Nanobody design against an actinomycete LysR-type helix-turn-helix protein

Target, an HTH lysR-type domain-containing protein from Actinomycetes: MLDLRRLMLLCELADLGTMTAVARNRRVTSSAVSQQLRVLEDEVDAVLFRRDGRTLRLTHSGEVLAEHARRVLQAVDTAMSAVAAIQDRTAGRVTLEAVS

Starting nanobody (VHH): QVQLVESGGGLVQPGGSLRLSCAASGSNFKFKAMGWYRQAPGKQRELVAHISAFGSTRYADSVKGRFTISRDNAKNTVYLQMNSLKPEDTAVYYCNEQDGFLPFPSFRDADPEGSWGQGTQVTVSS

Predicted starting complex, target first:
């Protein structure tokens, strides 16, 4: 099943350029990052990155998915923000009325 | 190792404005949720504003319409524009960078995990 964490890793790779940089920021190994991105390739049935000599490059499919993944993550962010705003308003009113 | 440095605090008259800045270093800033919190003497620290990695904002009811949080990912900096300041806004203001696997802020926790700055004093007094 498509995983938001794997979509986020793809976005980070697109921006940071290397598995090592992504791994450092996540405090995991580069092989752990690579493993998760290969799972993502299987989930979407597409090649998202290739070796180009000593470097790793996103394919066109990888770049397209990264752009769309940003929009998916933004939609999740919007949804979570809307729920939190309701809960904060409700929790704040109940606490003030019930305690003070 | 993440370091957060707040600046822009000071003494201002009621109705005045201040702009707080928080510069982050050692951080993957563009993928982190950022927040401003404040603590007045004798009170618990409270959320003022959050901004997600994607720019979604949330404000405490007491500051809505007066304060604006924003971020500049090129400068690794988050801002708090504070307008129409009131004496009750007097507090130490703290910058927070959330330490999460996903780029979403924690909206349930008034004291999220992550990195904190040293704070900057804002005093609103006539």
């Amino acid at each position: 099943m498509l995983d938001l964490r794997r979509l986020m890793l793809l976005c980070e790779l697109a921006d940071l350029g290397t598995m090592t940089a992504v791994a450092r920021n996540r405090r995991v190994t580069s092989s752990a990052v690579s493993q998760q991105l290969r799972v993502l390739e299987d989930e979407v049935d597409a090649v998202l990155f290739r070796r180009d000599g000593r470097t790793l490059r996103l394919t066109h499919s990888g770049e397209v998915l990264a752009e769309h993944a940003r929009r998916v993550l933004q939609a999740v962010d919007t949804a979570m923000s809307a729920v939190a705003a309701i809960q904060d308003r409700t929790a704040g009113r109940v606490t003030l009325e019930a305690v003070s | 190792q993440v370091q957060l440095v707040e600046s822009g605090g000071g003494l201002v008259q009621p109705g005045g404005s201040l702009r707080l800045s928080c510069a982050a270093s050692g951080s993957n800033f563009k993928f982190k949720a950022m927040g401003w919190y404040r603590q007045a003497p004798g009170k618990q620290r409270e959320l003022v504003a959050h901004i997600s990695a994607f720019g979604s904002t949330r404000y405490a009811d007491s500051v809505k319409g007066r304060f604006t949080i924003s971020r500049d990912n090129a400068k690794n900096t988050v801002y708090l524009q504070m307008n129409s300041l009131k004496p009750e806004d007097t507090a130490v203001y703290y910058c927070n960078e959330q330490d999460g696997f996903l780029p979403f802020p924690s909206f349930r926790d008034a004291d999220p995990e992550g990195s904190w700055g040293q704070g900057t004093q804002v005093t609103v007094s006539s």

The site is mostly helical. It combines hydrophobic target residues (M8, L73, V76, M80) with acidic ones (E12, D15, D77, D88) and arginines (R5, R26, R70). Numbering is sequential along each chain, with no antibody scheme applied. All structures and outcomes here are computational predictions, computed rather than measured.

In the starting design, the binder's CDR1 residue F31 lies against target M8, C11, E12 and D15, and its K30 forms a salt bridge with D15. In CDR2, S52 and S56 hydrogen-bond to target D77, F54 rests on target L73, Q74 and D77, and R58 pairs with target D88. CDR3 sets F101 against target R5 and R26, and F104 against target L73, V76, D77 and M80. Every substitution below is in the binder, and each mutant is made from and compared with the running best, initially the starting design.

F101Y with F107S is expected to make little difference. Tyrosine keeps the ring that lies against target R5 and R26. F107 only grazes target A84 and D88, so little is given up when serine makes no lasting contact. The running best is unchanged.

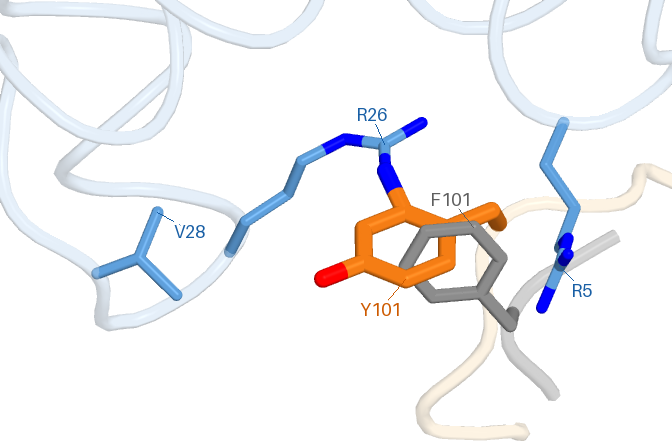
F101Y near target R5, R26 and V28, with the old side chain gray, the new one orange and target residues blue. In every panel, a dashed line is a polar contact in that particular model; some don't hold up in repeat predictions, and the text doesn't count them.

F54W is expected to hurt. The mutant cannot be placed reliably on the target, so its contacts are unknown. Phenylalanine sits against target L73, Q74 and D77, and the larger indole may fit that surface poorly.

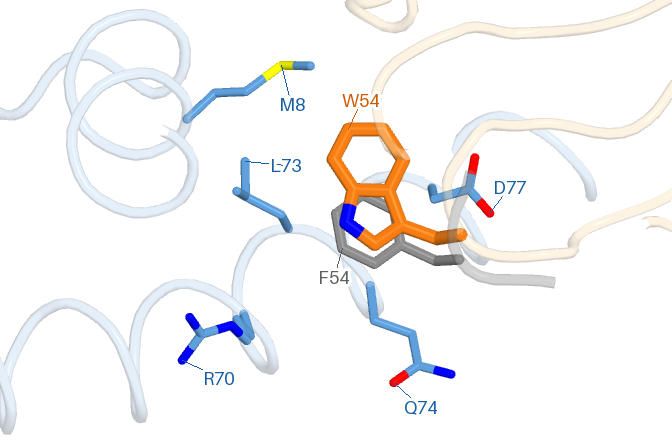
F54W among target M8, R70, L73, Q74 and D77.

Together, R58H and D99W are expected to hurt, and the binding mode is uncertain. Histidine is shorter than arginine and mostly neutral, so it is unlikely to keep the salt bridge to target D88. However, a bulky tryptophan also replaces D99, which only brushes target R27, and either substitution could be responsible.

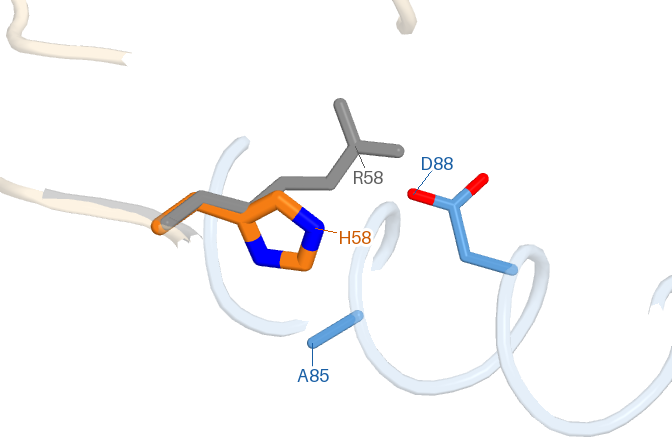
R58H near target A85 and D88, with the mutant laid onto the earlier design's pose.

K30N plus F54Y is also expected to hurt, with no dependable model of the complex. Asparagine lacks the charge that pairs with target D15, while tyrosine adds a hydroxyl to the ring beside target L73. The two effects cannot be separated.

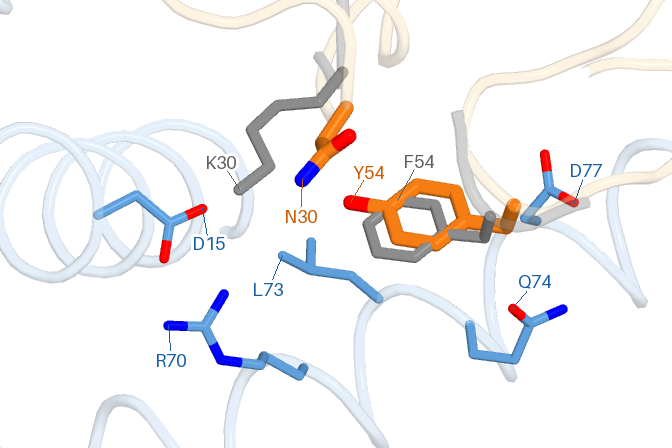
F54Y and K30N with target D15, R70, L73, Q74 and D77.

For S56N with F107L, no real change is expected. N56 keeps the hydrogen bond to target D77 and adds one to T78, and L107 settles against target A84. These extra contacts bring no predicted benefit, and the starting design remains the running best.

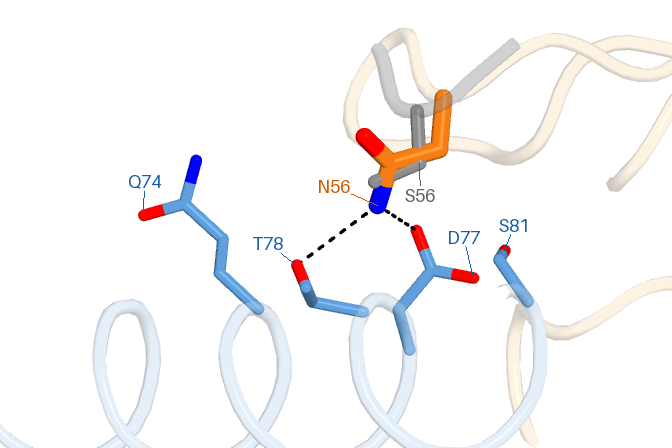
S56N beside target Q74, D77, T78 and S81.

Combining F54Q and F104Y is expected to hurt, and leaves the pose in doubt. Both original phenylalanines lie along the target helix bearing L73 and D77. Making their side chains more polar may weaken that packing, though neither substitution is tested alone.

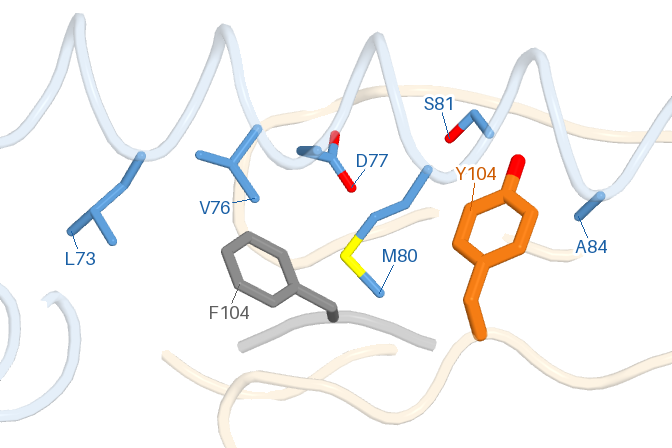
F104Y near target L73, V76, D77 and M80, with the mutant laid onto the earlier design's pose.

F31Y with S52N is expected to hurt badly. There is no trustworthy pose to inspect. One substitution adds a hydroxyl to the ring near target C11 and D15, and the other enlarges a hydrogen-bond partner of target D77. This mutant cannot tell which matters.

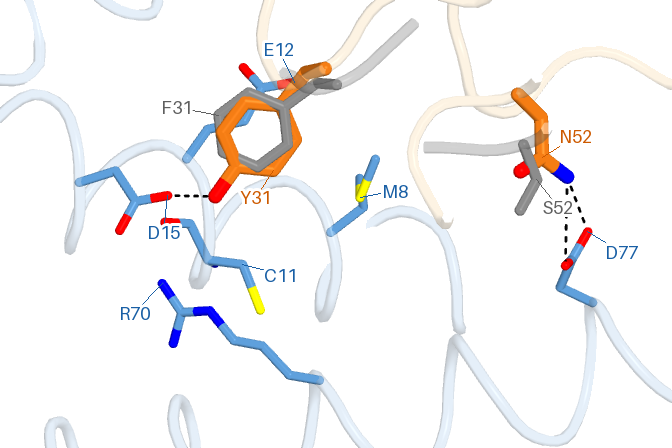
F31Y and S52N with target M8, C11, E12, D15, R70 and D77.

The pair R58D and P105W is expected to hurt greatly, again without a reliable pose. Aspartate would face target D88 with a like charge, turning attraction into repulsion. P105 has no stable target contact, but replacing proline with tryptophan could also reshape CDR3.

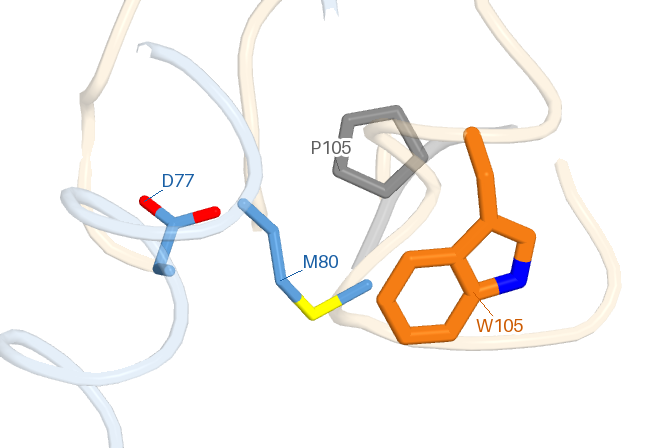
P105W near target D77 and M80, with the mutant laid onto the earlier design's pose.

K30H is expected to be roughly neutral. Histidine trades the salt bridge with target D15 for a hydrogen bond and packing on the same residue, and the binder shifts on the target. A full positive charge thus seems dispensable here, although the running best keeps its lysine.

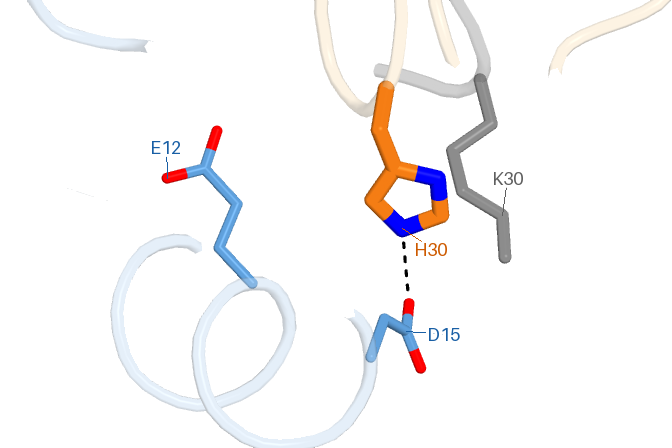
K30H beside target E12 and D15.

F31Y with F104V is expected to help, and becomes the running best. Y31 retains the packing on target M8, C11, E12 and D15, and gains hydrogen bonds to D15 and the C11 backbone. The smaller V104 touches only target M80, while the binder's F101 and L102 gain contact with target L4 and M8, respectively. The tyrosine hydroxyl is a plausible source of the gain, but the credit belongs to the pair. The result also casts suspicion on S52N in the earlier F31Y mutant.

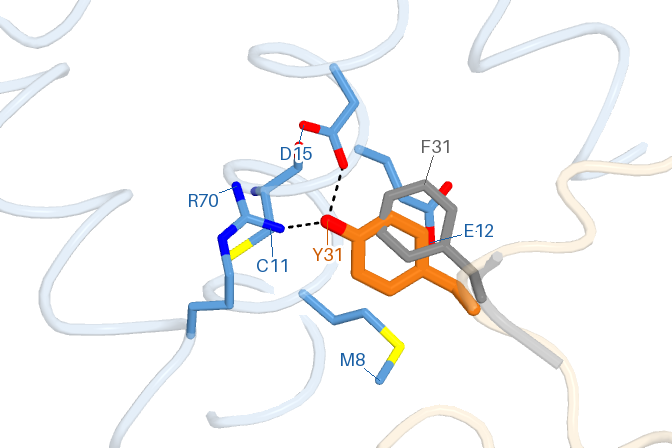
F31Y among target M8, C11, E12, D15 and R70.

On its own, S52R is expected to hurt severely, and no convincing pose emerges. Arginine might seem a natural partner for target D77, but serine already hydrogen-bonds to it at short range. There may be too little room for a long side chain, whatever its charge.

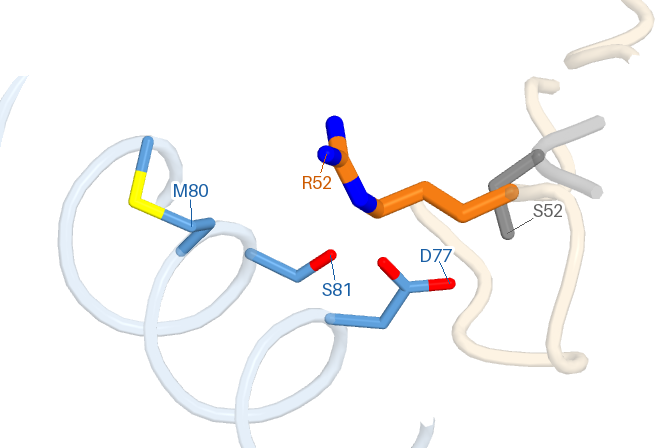
S52R near target D77, M80 and S81.

R58H with F101A is expected to hurt considerably. H58 manages a hydrogen bond to target D88, but loses the salt bridge and the packing on A84. A101 hardly reaches target M8, where phenylalanine covers L4, R5 and M8. The binder shifts, and its Y31 lets go of the target C11 backbone. Either weakened contact could explain the result.

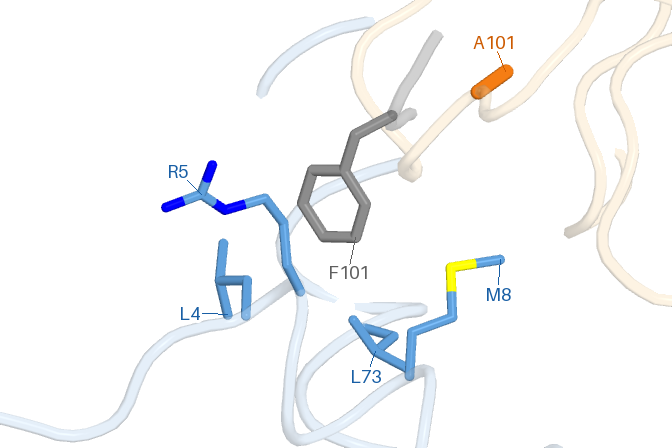
F101A beside target L4, R5, M8 and L73.

Pairing S27E with S52F is expected to hurt. The binder's E27 gains a salt bridge with target R24, while F52 lies against target D77 and S81 in place of serine's hydrogen bond. Covering a carboxylate with a nonpolar ring may cost more than the new salt bridge returns.

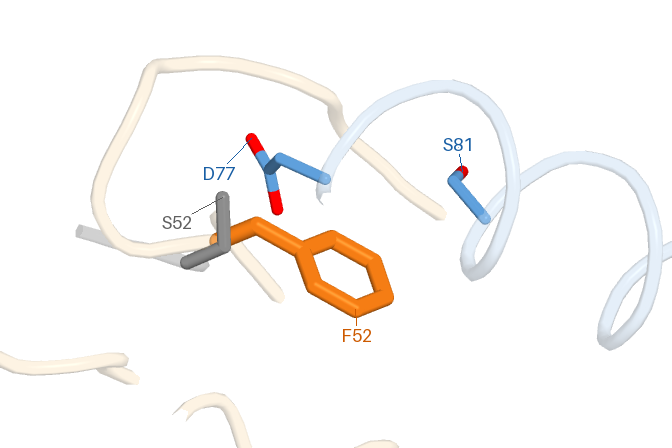
S52F against target D77 and S81.

S52G with F54P is expected to hurt a great deal, and the complex cannot be modelled with confidence. Glycine removes the hydroxyl that bonds to target D77, and proline removes the ring on target M8, L73, Q74 and D77. Both could also alter the CDR2 backbone.

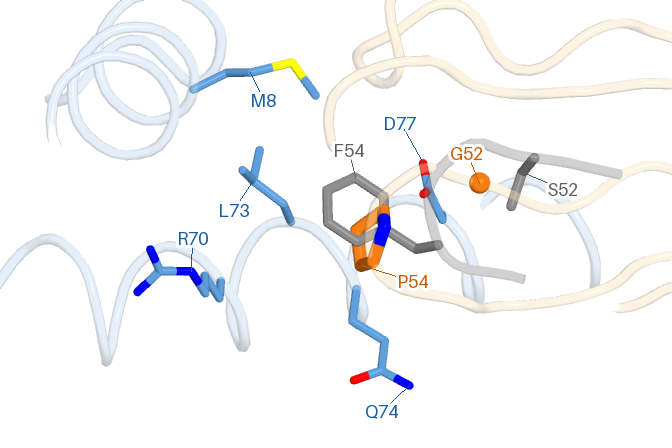
F54P and S52G with target M8, R70, L73, Q74 and D77.

S27N with G100Y is expected to help, and both are carried into the running best. The binder's S27 scarcely reaches target N25, whereas N27 packs and hydrogen-bonds there. G100 has no persistent contact, but Y100 lies against target M8, L73 and D77 and hydrogen-bonds to the L73 backbone. Tyrosine appears to fill unused space, its ring suiting the nonpolar side chains, though its share of the gain is not isolated. Elsewhere, the binder's F54 backbone gains a hydrogen bond to target D77, and its Y31 loses the one to target C11.

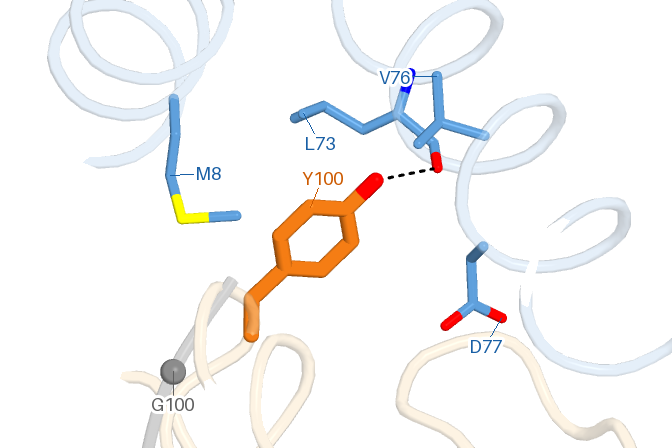
G100Y among target M8, L73, V76 and D77, with the old binder laid onto the new pose.

Y31H with Y100V is expected to hurt markedly. H31 still touches target M8 and hydrogen-bonds to D15, but V100 keeps none of tyrosine's contacts with target M8, L73 and D77. The binder shifts, and new polar contacts from its S56 and D99 do not compensate. Loss of the ring at position 100 is the likelier cause, although histidine may contribute.

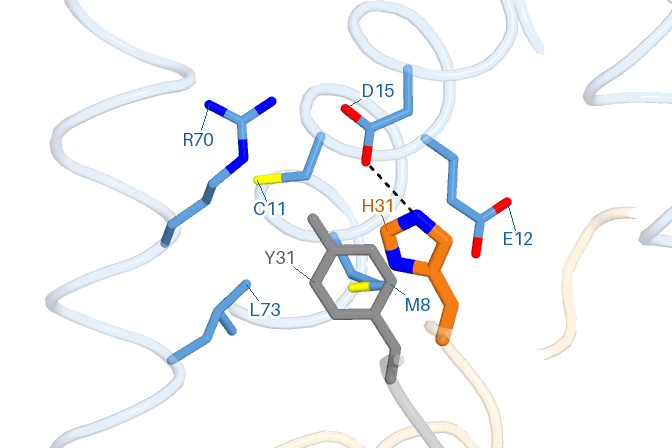
Y31H among target M8, C11, E12, D15, R70 and L73.

Y31F plus S52N is expected to hurt substantially. F31 packs on target M8 and C11 but cannot hydrogen-bond to D15. N52 bonds to target S81 and the D77 backbone, while the binder's backbone bond to D77 moves from F54 to A53. S52N has now fared poorly with either ring at position 31, suggesting that asparagine is a poor stand-in for serine even when it finds partners.

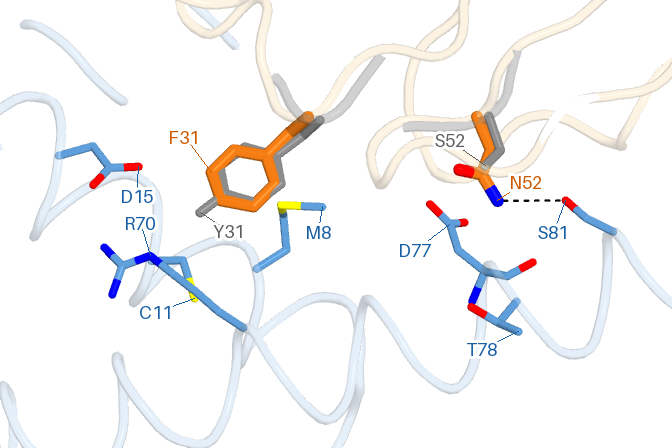
Y31F and S52N with target M8, C11, D15, R70, D77, T78 and S81.

For Y31R with F107T, the change is expected to hurt heavily. R31 forms a salt bridge with target D15, but gives up M8 and sits close to the like-charged target R70. T107 retains only a glancing contact with target D88. Since the earlier mutants tolerate serine and leucine at position 107, the arginine is the more probable cause.

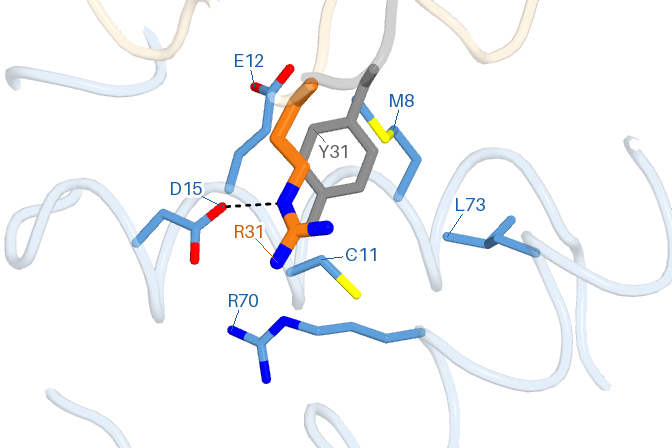
Y31R among target M8, C11, E12, D15, R70 and L73.

N28T is expected to help, and joins the running best. Asparagine packs and hydrogen-bonds on target E12. Threonine keeps that packing, adds target L16 and hydrogen-bonds to target N25 instead. Its methyl and hydroxyl groups probably suit this mixed surface. The binder's D99 also gains a salt bridge with target R26.

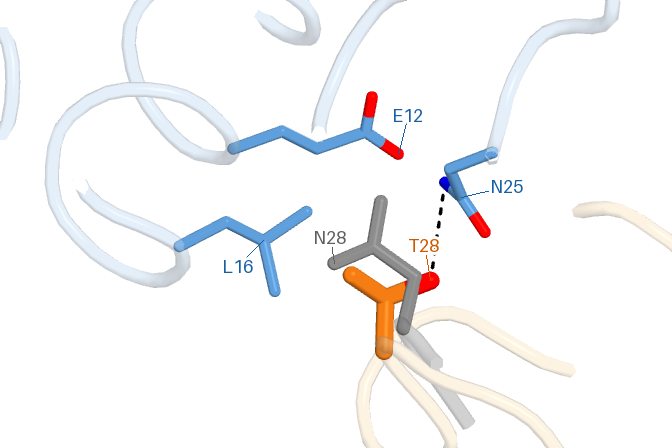
N28T beside target E12, L16 and N25.

The overall best carries S27N, N28T, F31Y, G100Y and F104V. It is predicted to bind far better than the starting design, with a confidently modelled interface.

Final nanobody: QVQLVESGGGLVQPGGSLRLSCAASGNTFKYKAMGWYRQAPGKQRELVAHISAFGSTRYADSVKGRFTISRDNAKNTVYLQMNSLKPEDTAVYYCNEQDYFLPVPSFRDADPEGSWGQGTQVTVSS

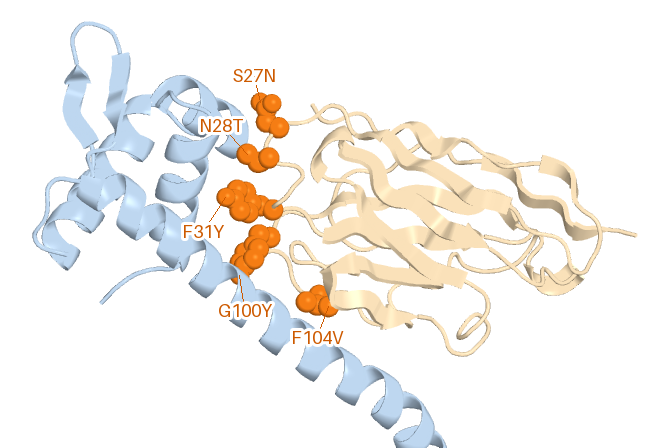
The final complex, with the target pale blue, the binder pale orange and side chains that differ from the start as orange spheres.

Against this target, the predictions favor aromatic side chains around target M8 and L73, supported by well-placed polar groups. The binder's Y31 packs on target M8, C11 and E12 and, in the final model, hydrogen-bonds to D15 and R70. Its Y100 spans target M8 and L73, and its F101 covers target L4, R5 and M8. In CDR2, the favored residues are a small serine at 52 to bond with target D77, phenylalanine at 54 against target L73 and Q74, and arginine at 58 for target D88. Threonine at binder position 28 suits target E12, L16 and N25. Binder positions 30, 56 and 107 appear more permissive, and valine suffices at 104.

The predictions argue most directly against arginine at binder position 52 and tryptophan at 54, and every other replacement tried at either position also belongs to a poorer mutant. With less certainty, because the substitutions come in pairs, they disfavor removing the positive charge at 58, shrinking the rings at 100 or 101, and placing arginine at 31 beside target R70.